A nanobody against a Pediococcus OB-fold protein

The starting design is a 118-residue nanobody (VHH) that sits across the strands and an adjoining loop of its target, an OB-fold nucleic acid binding domain-containing protein from Pediococcus. Every structure and binding outcome here is computed, not measured.

Target sequence: MEKISGFITSKIKIVKYSPFLLRFEVTDKDDHKTNVIIHKNGLTFFEQANQGSAVELHGIYNERKQFVIKEFKVFNSAVMI

Starting design: QVKLEESGGGLVQAGGSLRLSCAASGSISSIVFVGWFRQAPGKEREFVADINWDGSDAYYADSVKGRFTIYRDNYKNTVYLQMNSLKPEDTAVYYCNADDVDTEEQYWGQGTQVTVSS

Numbering is sequential along each chain, not by an antibody scheme. In the binder's CDR1, Phe33 rests against target Val15, Leu21, Arg23, Ile37 and Gln66. In CDR2, Asp50 and Asp57 form salt bridges with target Arg23, while Tyr59 lies against target Glu25 and Asn35. The target's loop residue Arg64 is surrounded by binder Phe37, Asp50, Asn97, Asp99 and Gln106, and Asp102 of CDR3 pairs with target Lys16.

1. V34H/V101I has no appreciable effect on predicted binding. In CDR3, Val101 only grazes target His39, whereas the longer isoleucine reaches target Ile37. In CDR1, His34 gives up the valine's faint contact with target Arg64. Binder Asp57 also meets target Val15, but the added packing brings no net gain, and the starting design remains the current lead.

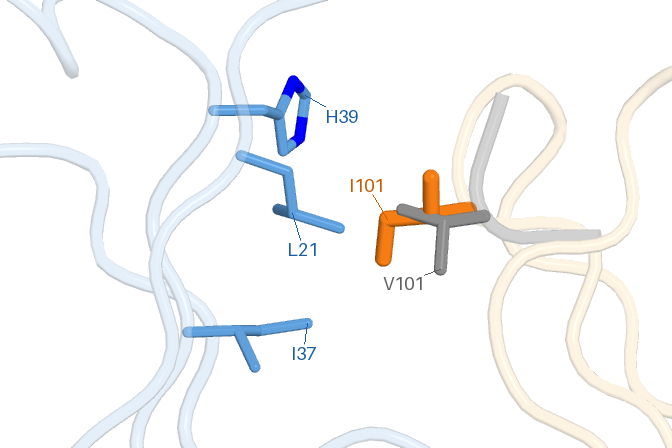
V101I near target Leu21, Ile37 and His39, with the old side chain gray, the new one orange and target residues blue. Throughout, dashed lines are the polar contacts of just the one model drawn; the text goes by what most predictions agree on, which may be fewer bonds.

2. Predicted binding after F33R/G35P is worse than that of the current lead. The variant cannot be placed reliably, so its contacts are unknown. Arginine would replace a well-packed ring with a positive charge beside target Arg23, and proline could distort the backbone where binder Gly35 skims target Arg64. Either CDR1 change could be responsible.

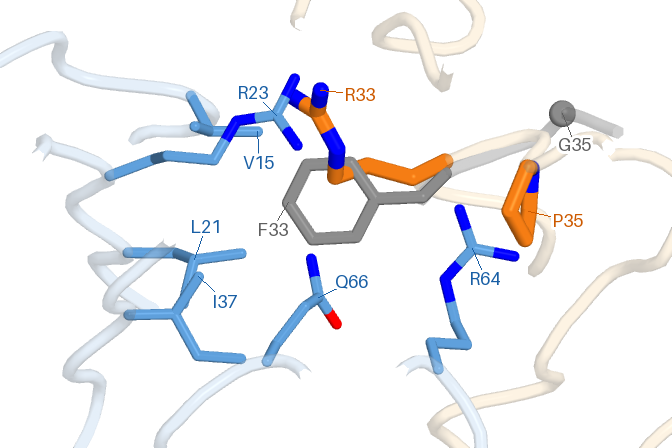
F33R/G35P laid onto the earlier design's pose, with target Val15, Leu21, Arg23, Ile37, Arg64 and Gln66.

3. I28T/D99Q leaves the nanobody an about equally good binder in the prediction. Position 28 in CDR1 makes no lasting contact with either side chain. In CDR3, Gln99 keeps the aspartate's packing against target Arg64 and adds hydrogen bonds to target Arg64 and Gln66. Binder Asp102 loses its salt bridge to target Lys16, which may cancel that gain. Neither change is kept.

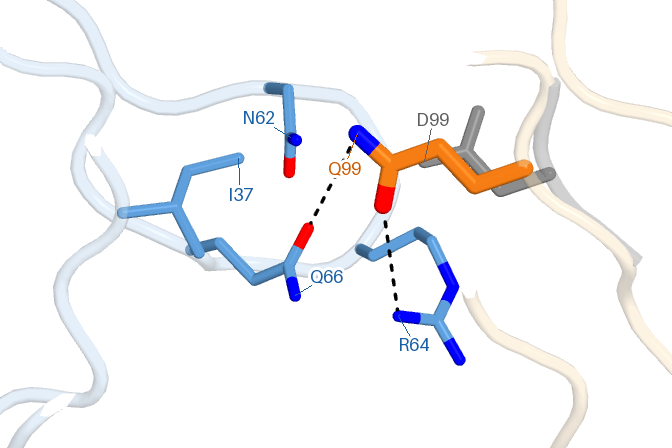
D99Q beside target Ile37, Asn62, Arg64 and Gln66.

4. Against the current lead, D50Q/V101S is predicted to make a poorer binder. No dependable binding geometry emerges. Binder Asp50 bridges target Arg23 and Arg64, and neutral glutamine cannot supply that charge pairing. This seems the likelier cause, since binder Val101 hardly meets the target, but the changes are not tested apart.

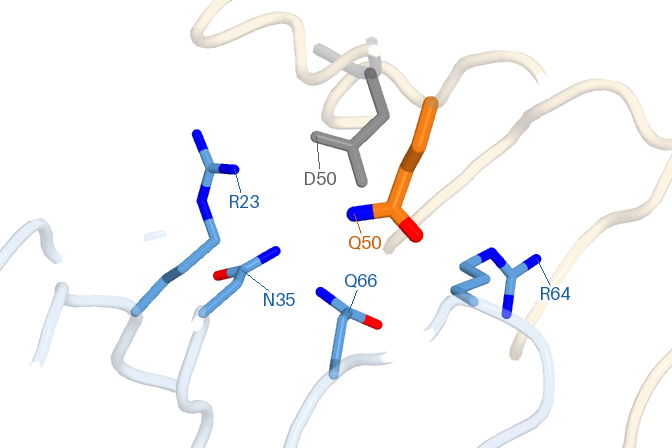
D50Q among target Arg23, Asn35, Arg64 and Gln66.

5. The V101Q/Q106N variant far outperforms the current lead in predicted binding. In CDR3, Gln101 lies against target Lys16 and Pro19, where valine only brushed target His39. The shorter Asn106 hydrogen-bonds to target Glu63 and Arg64, which glutamine merely leaned on. Together these gains appear to outweigh the lost bonds from binder Asp50 and Asn97 to target Arg64, and from binder Asp102 to target Lys16. Both changes are carried forward.

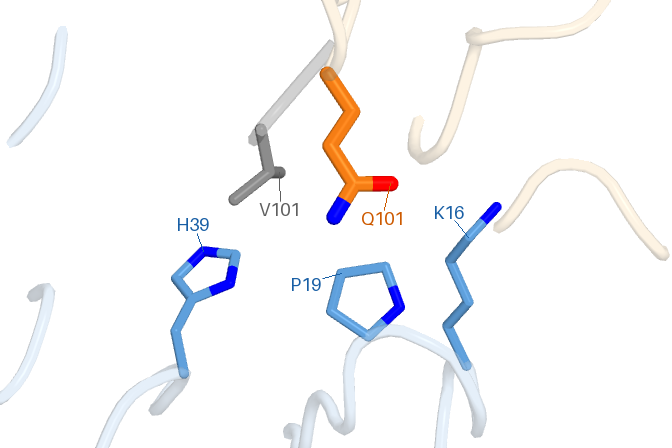
V101Q with target Lys16, Pro19 and His39.

6. Y59H/N106K greatly weakens predicted binding. His59 touches target Arg23 and Asn35 but lacks the tyrosine's packing and hydrogen bond with target Glu25. Lys106 forms a salt bridge with target Glu63, giving up the asparagine's hydrogen bonds to target Glu63 and Arg64. Binder Phe33 also shifts from target Arg23 to Arg64. The new charge pair apparently does not repay these losses.

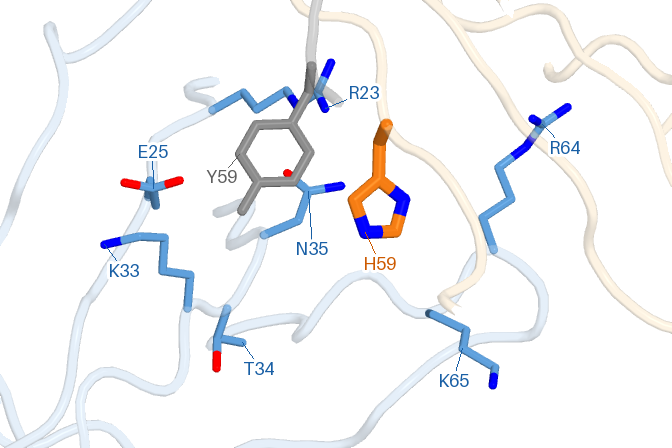
Y59H near target Arg23, Glu25 and Asn35.

7. Modelled binding after D54E/N97G is better than that of the current lead. In CDR2, Glu54 just reaches target Val15, where aspartate had no stable contact. In CDR3, Gly97 drops the asparagine's packing against target Arg64. Elsewhere, binder Asp50 gains hydrogen bonds to target Asn35 and Gln66, and binder Tyr59 meets target Arg23. Removing a side chain may let its neighbours settle, although neither change is isolated. Both are kept.

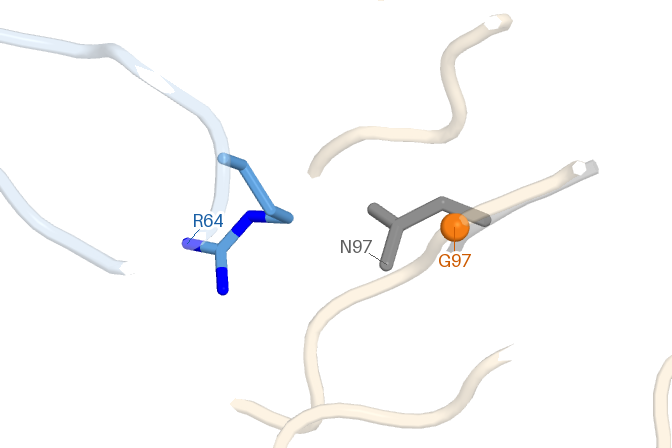
N97G beside target Arg64.

8. G55D/A58T leaves the nanobody a much weaker binder in the prediction. Both CDR2 positions are peripheral: Asp55 grazes target Lys13 and Ile14, where glycine made no regular contact, and Thr58 skims target Arg23 as alanine did. Packing is lost between binder Asn52 and target Val15, and between binder Tyr59 and target Arg23. These modest shifts do not readily explain so large a drop.

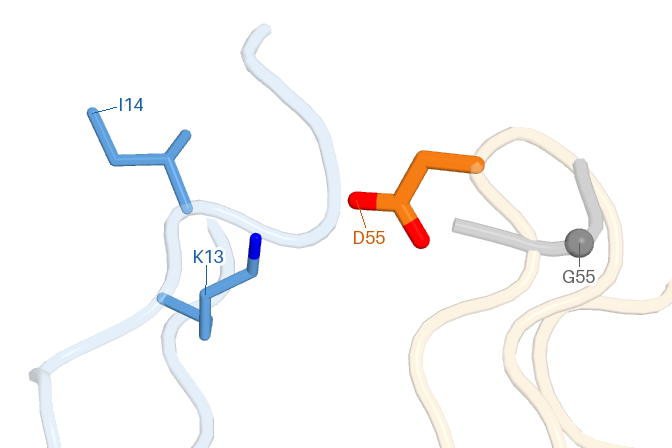
G55D next to target Lys13 and Ile14.

9. Against the current lead, E54R/N106E is predicted to make a far poorer binder. Arg54 loses the glutamate's slight contact with target Val15. Glu106 hydrogen-bonds to the backbone of target Glu63, but brings like charges together and lacks the asparagine's bond to target Arg64. Repulsion plausibly contributes. Other contacts also go, including those of binder Phe37 with target Lys65 and binder Asp50 with target Asn35.

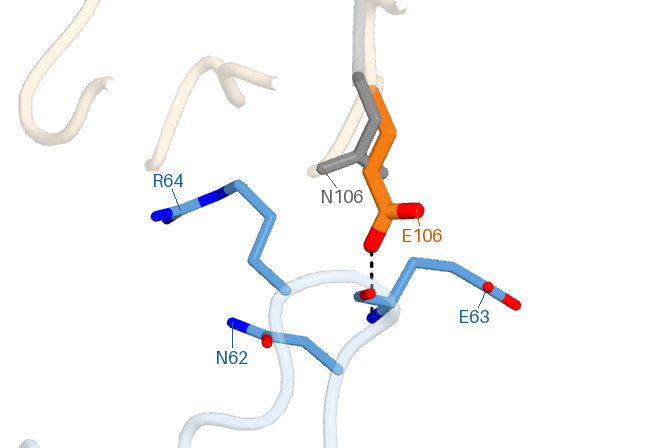
N106E alongside target Asn62, Glu63 and Arg64.

10. F33Y/N52Q sharply weakens predicted binding. The variant's position on the target is uncertain. In the current lead, binder Phe33 fits among target Val15, Arg23, Ile37 and Gln66, and binder Asn52 also rests on that valine. An added hydroxyl and a longer amide may crowd this patch, or the hydroxyl may be buried without a partner.

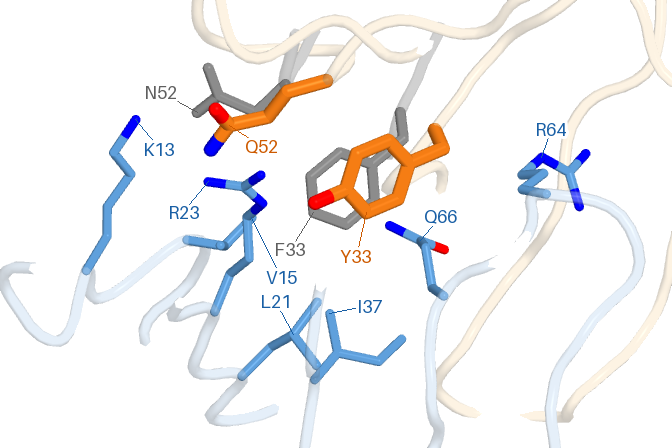
F33Y/N52Q with target residues including Val15, Arg23, Ile37 and Gln66.

11. Computed binding after Y59L/D99Y is far worse than that of the current lead. With no trustworthy placement, only the old contacts offer clues. Leucine cannot reproduce the hydrogen bond from binder Tyr59 to target Glu25, and a bulky, neutral tyrosine cannot keep the salt bridge that binder Asp99 now makes with target Arg64. Either loss could matter.

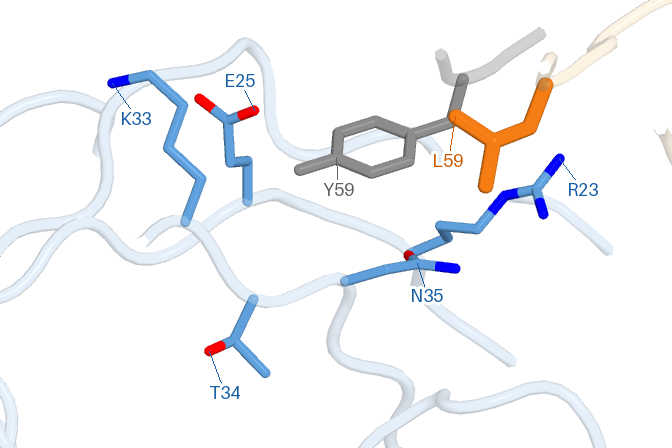
Y59L near target Arg23, Glu25, Lys33, Thr34 and Asn35.

12. D50L/E54R is expected to leave the nanobody a much weaker binder. It settles into no convincing arrangement. Binder Asp50 pairs with target Arg23 and hydrogen-bonds to target Asn35 and Gln66, and leucine can satisfy none of these polar partners. Binder Glu54 has little contact to lose, but an arginine there could be unwelcome near this largely basic surface.

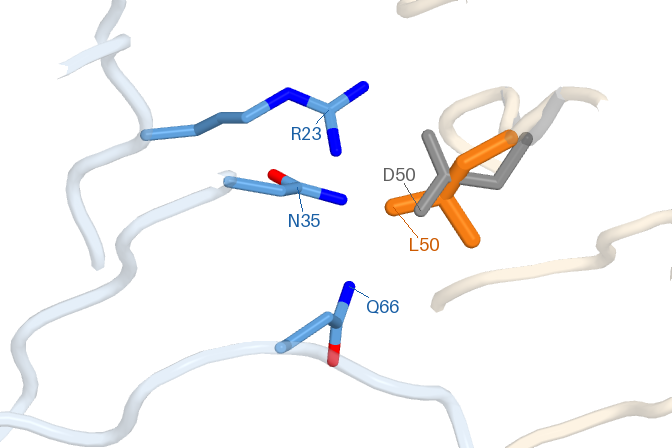
D50L laid onto the earlier design's pose, with target Arg23, Asn35 and Gln66.

13. The D99E/Q101V variant falls far short of the current lead in predicted binding. Glu99 retains the aspartate's salt bridge and packing with target Arg64, while Val101 loses the hydrogen bond to target Lys16 and the contact with target Pro19. Framework residues Phe37, Asp62 and Trp108 lose interactions with target Lys65, Lys33 and Glu63, respectively. This suggests that Gln101 matters, though the longer Glu99 could also displace the framework.

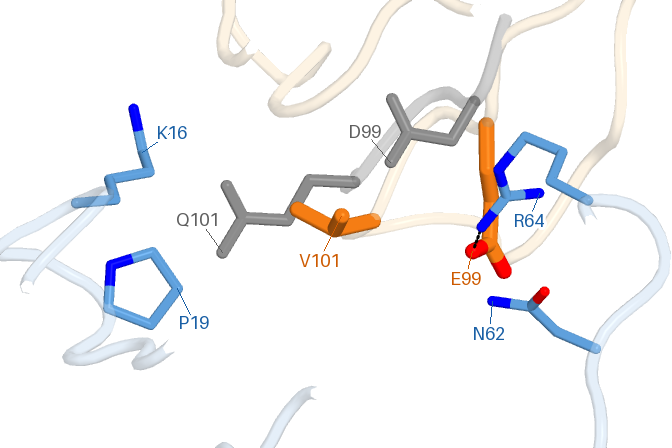
D99E/Q101V with target Lys16, Pro19, Asn62 and Arg64.

14. G55D/D100N improves predicted binding. Asp55 gains a glancing contact with target Ile14, and CDR3 position 100 has no persistent contact before or after. Binder Asn52 and Tyr59 lose the same packing as in design 8, so the contacts do not explain the gain. Both designs add G55D to the same parent, which points to the accompanying changes: A58T may be harmful, D100N helpful, or both. This design becomes the current lead.

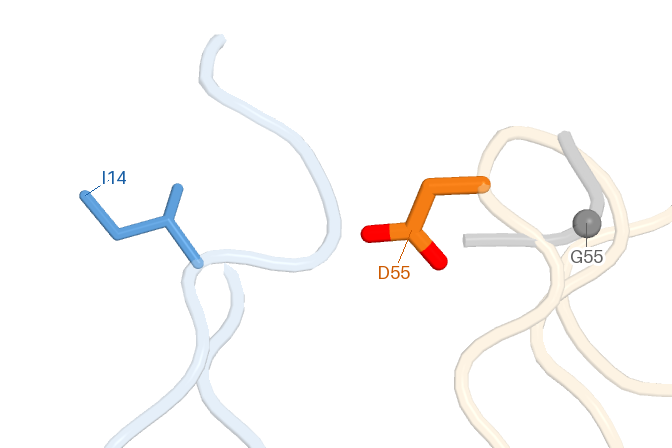
G55D beside target Ile14.

15. Predicted binding after F33I/N52F is far worse than that of the current lead. The variant cannot be positioned with any certainty. Branched isoleucine is hydrophobic but probably cannot cover the target patch as the flat Phe33 ring does. At binder position 52, where asparagine lightly touches target Val15 and Arg23, phenylalanine may be too large.

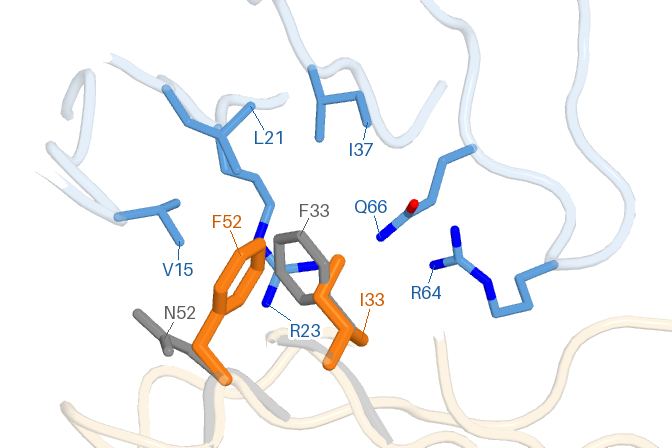
F33I/N52F laid onto the earlier design's pose, with target Val15, Leu21, Arg23, Ile37, Arg64 and Gln66.

16. D55G/N106Q leaves the nanobody a weaker binder in the prediction. Both changes restore starting residues. Gly55 loses the faint contact with target Ile14, while binder Asn52 and Tyr59 regain their packing. Gln106 keeps a hydrogen bond to target Arg64 but loses the one to target Glu63. The shorter amide seems to fit this loop better, although position 55 may share in the drop.

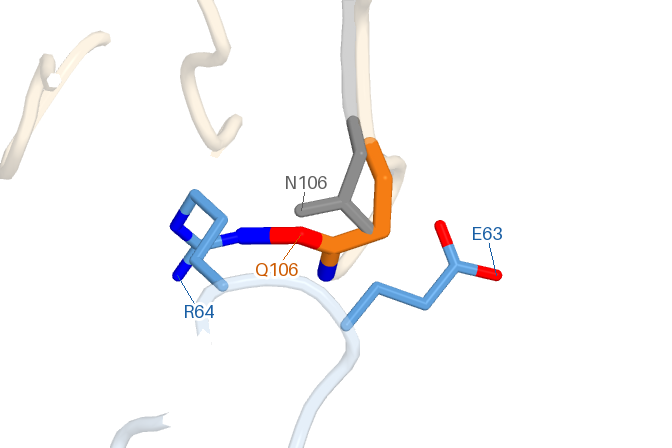
N106Q beside target Glu63 and Arg64.

17. Against the current lead, G97N/N106Q is predicted to make a far poorer binder. Asn97 hydrogen-bonds to target Arg64, which glycine scarcely touched, while Gln106 lies against target Glu63 and Arg64 without the asparagine's hydrogen bonds. Binder Asp50 regains its salt bridge to target Arg64 but releases target Asn35 and Gln66, and binder Phe37 leaves target Lys65. Design 16 shares N106Q and suffers less, suggesting that glycine at 97 allows a better arrangement around the target loop.

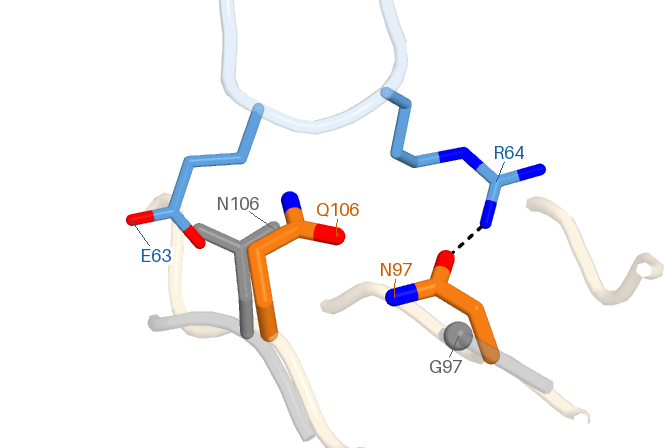
G97N/N106Q with target Glu63 and Arg64.

The best design overall is design 14, which carries D54E/G55D/N97G/D100N/V101Q/Q106N. It is predicted to bind far better than the starting design, and its interface is modelled with confidence.

Final design: QVKLEESGGGLVQAGGSLRLSCAASGSISSIVFVGWFRQAPGKEREFVADINWEDSDAYYADSVKGRFTIYRDNYKNTVYLQMNSLKPEDTAVYYCGADNQDTEENYWGQGTQVTVSS

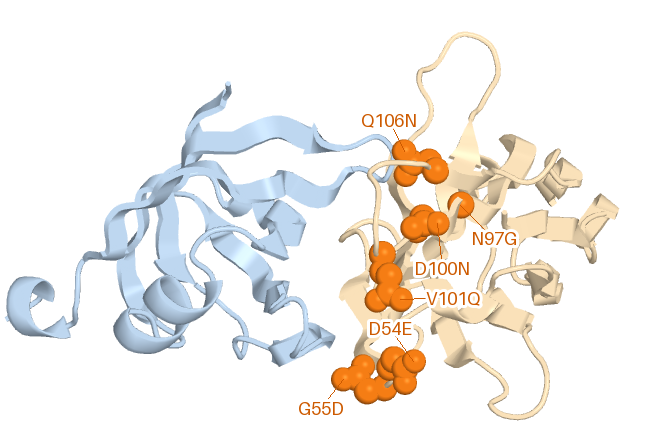
The whole final complex, with the target pale blue, the binder pale orange and the side chains that differ from the start as orange spheres.

On the target's strands, the predictions favor an aromatic ring with acidic and hydrogen-bonding residues around it. Binder Phe33 covers target Val15, Arg23, Ile37 and Gln66. Binder Asp50 pairs with target Arg23 and bonds to target Asn35 and Gln66, while binder Tyr59 bonds to target Glu25. Every design that replaces one of these three fares worse, though always alongside a second change. Binder Asp57, never varied, adds salt bridges to target Lys13 and Arg23.

In CDR3, the predictions favor polar side chains of matching length: Asp99 for target Arg64, Gln101 for target Lys16, and Asn106 for target Glu63 and Arg64, with Gly97 apparently leaving room. The framework contributes too. Binder Phe37, Phe47 and Trp108 lie along target residues 63 to 65, and binder Asp62 and Lys65 pair with target Lys33 and Glu25, respectively. Binder Glu54, Asp55 and Asn100 belong to improved designs but have no clear contact role.

The predictions argue against removing the charge at binder position 50, placing either charge or a longer amide at 106, and enlarging 52, and they give reason for caution with Arg54 and Thr58. Because the changes come in pairs, each of these preferences is an inference.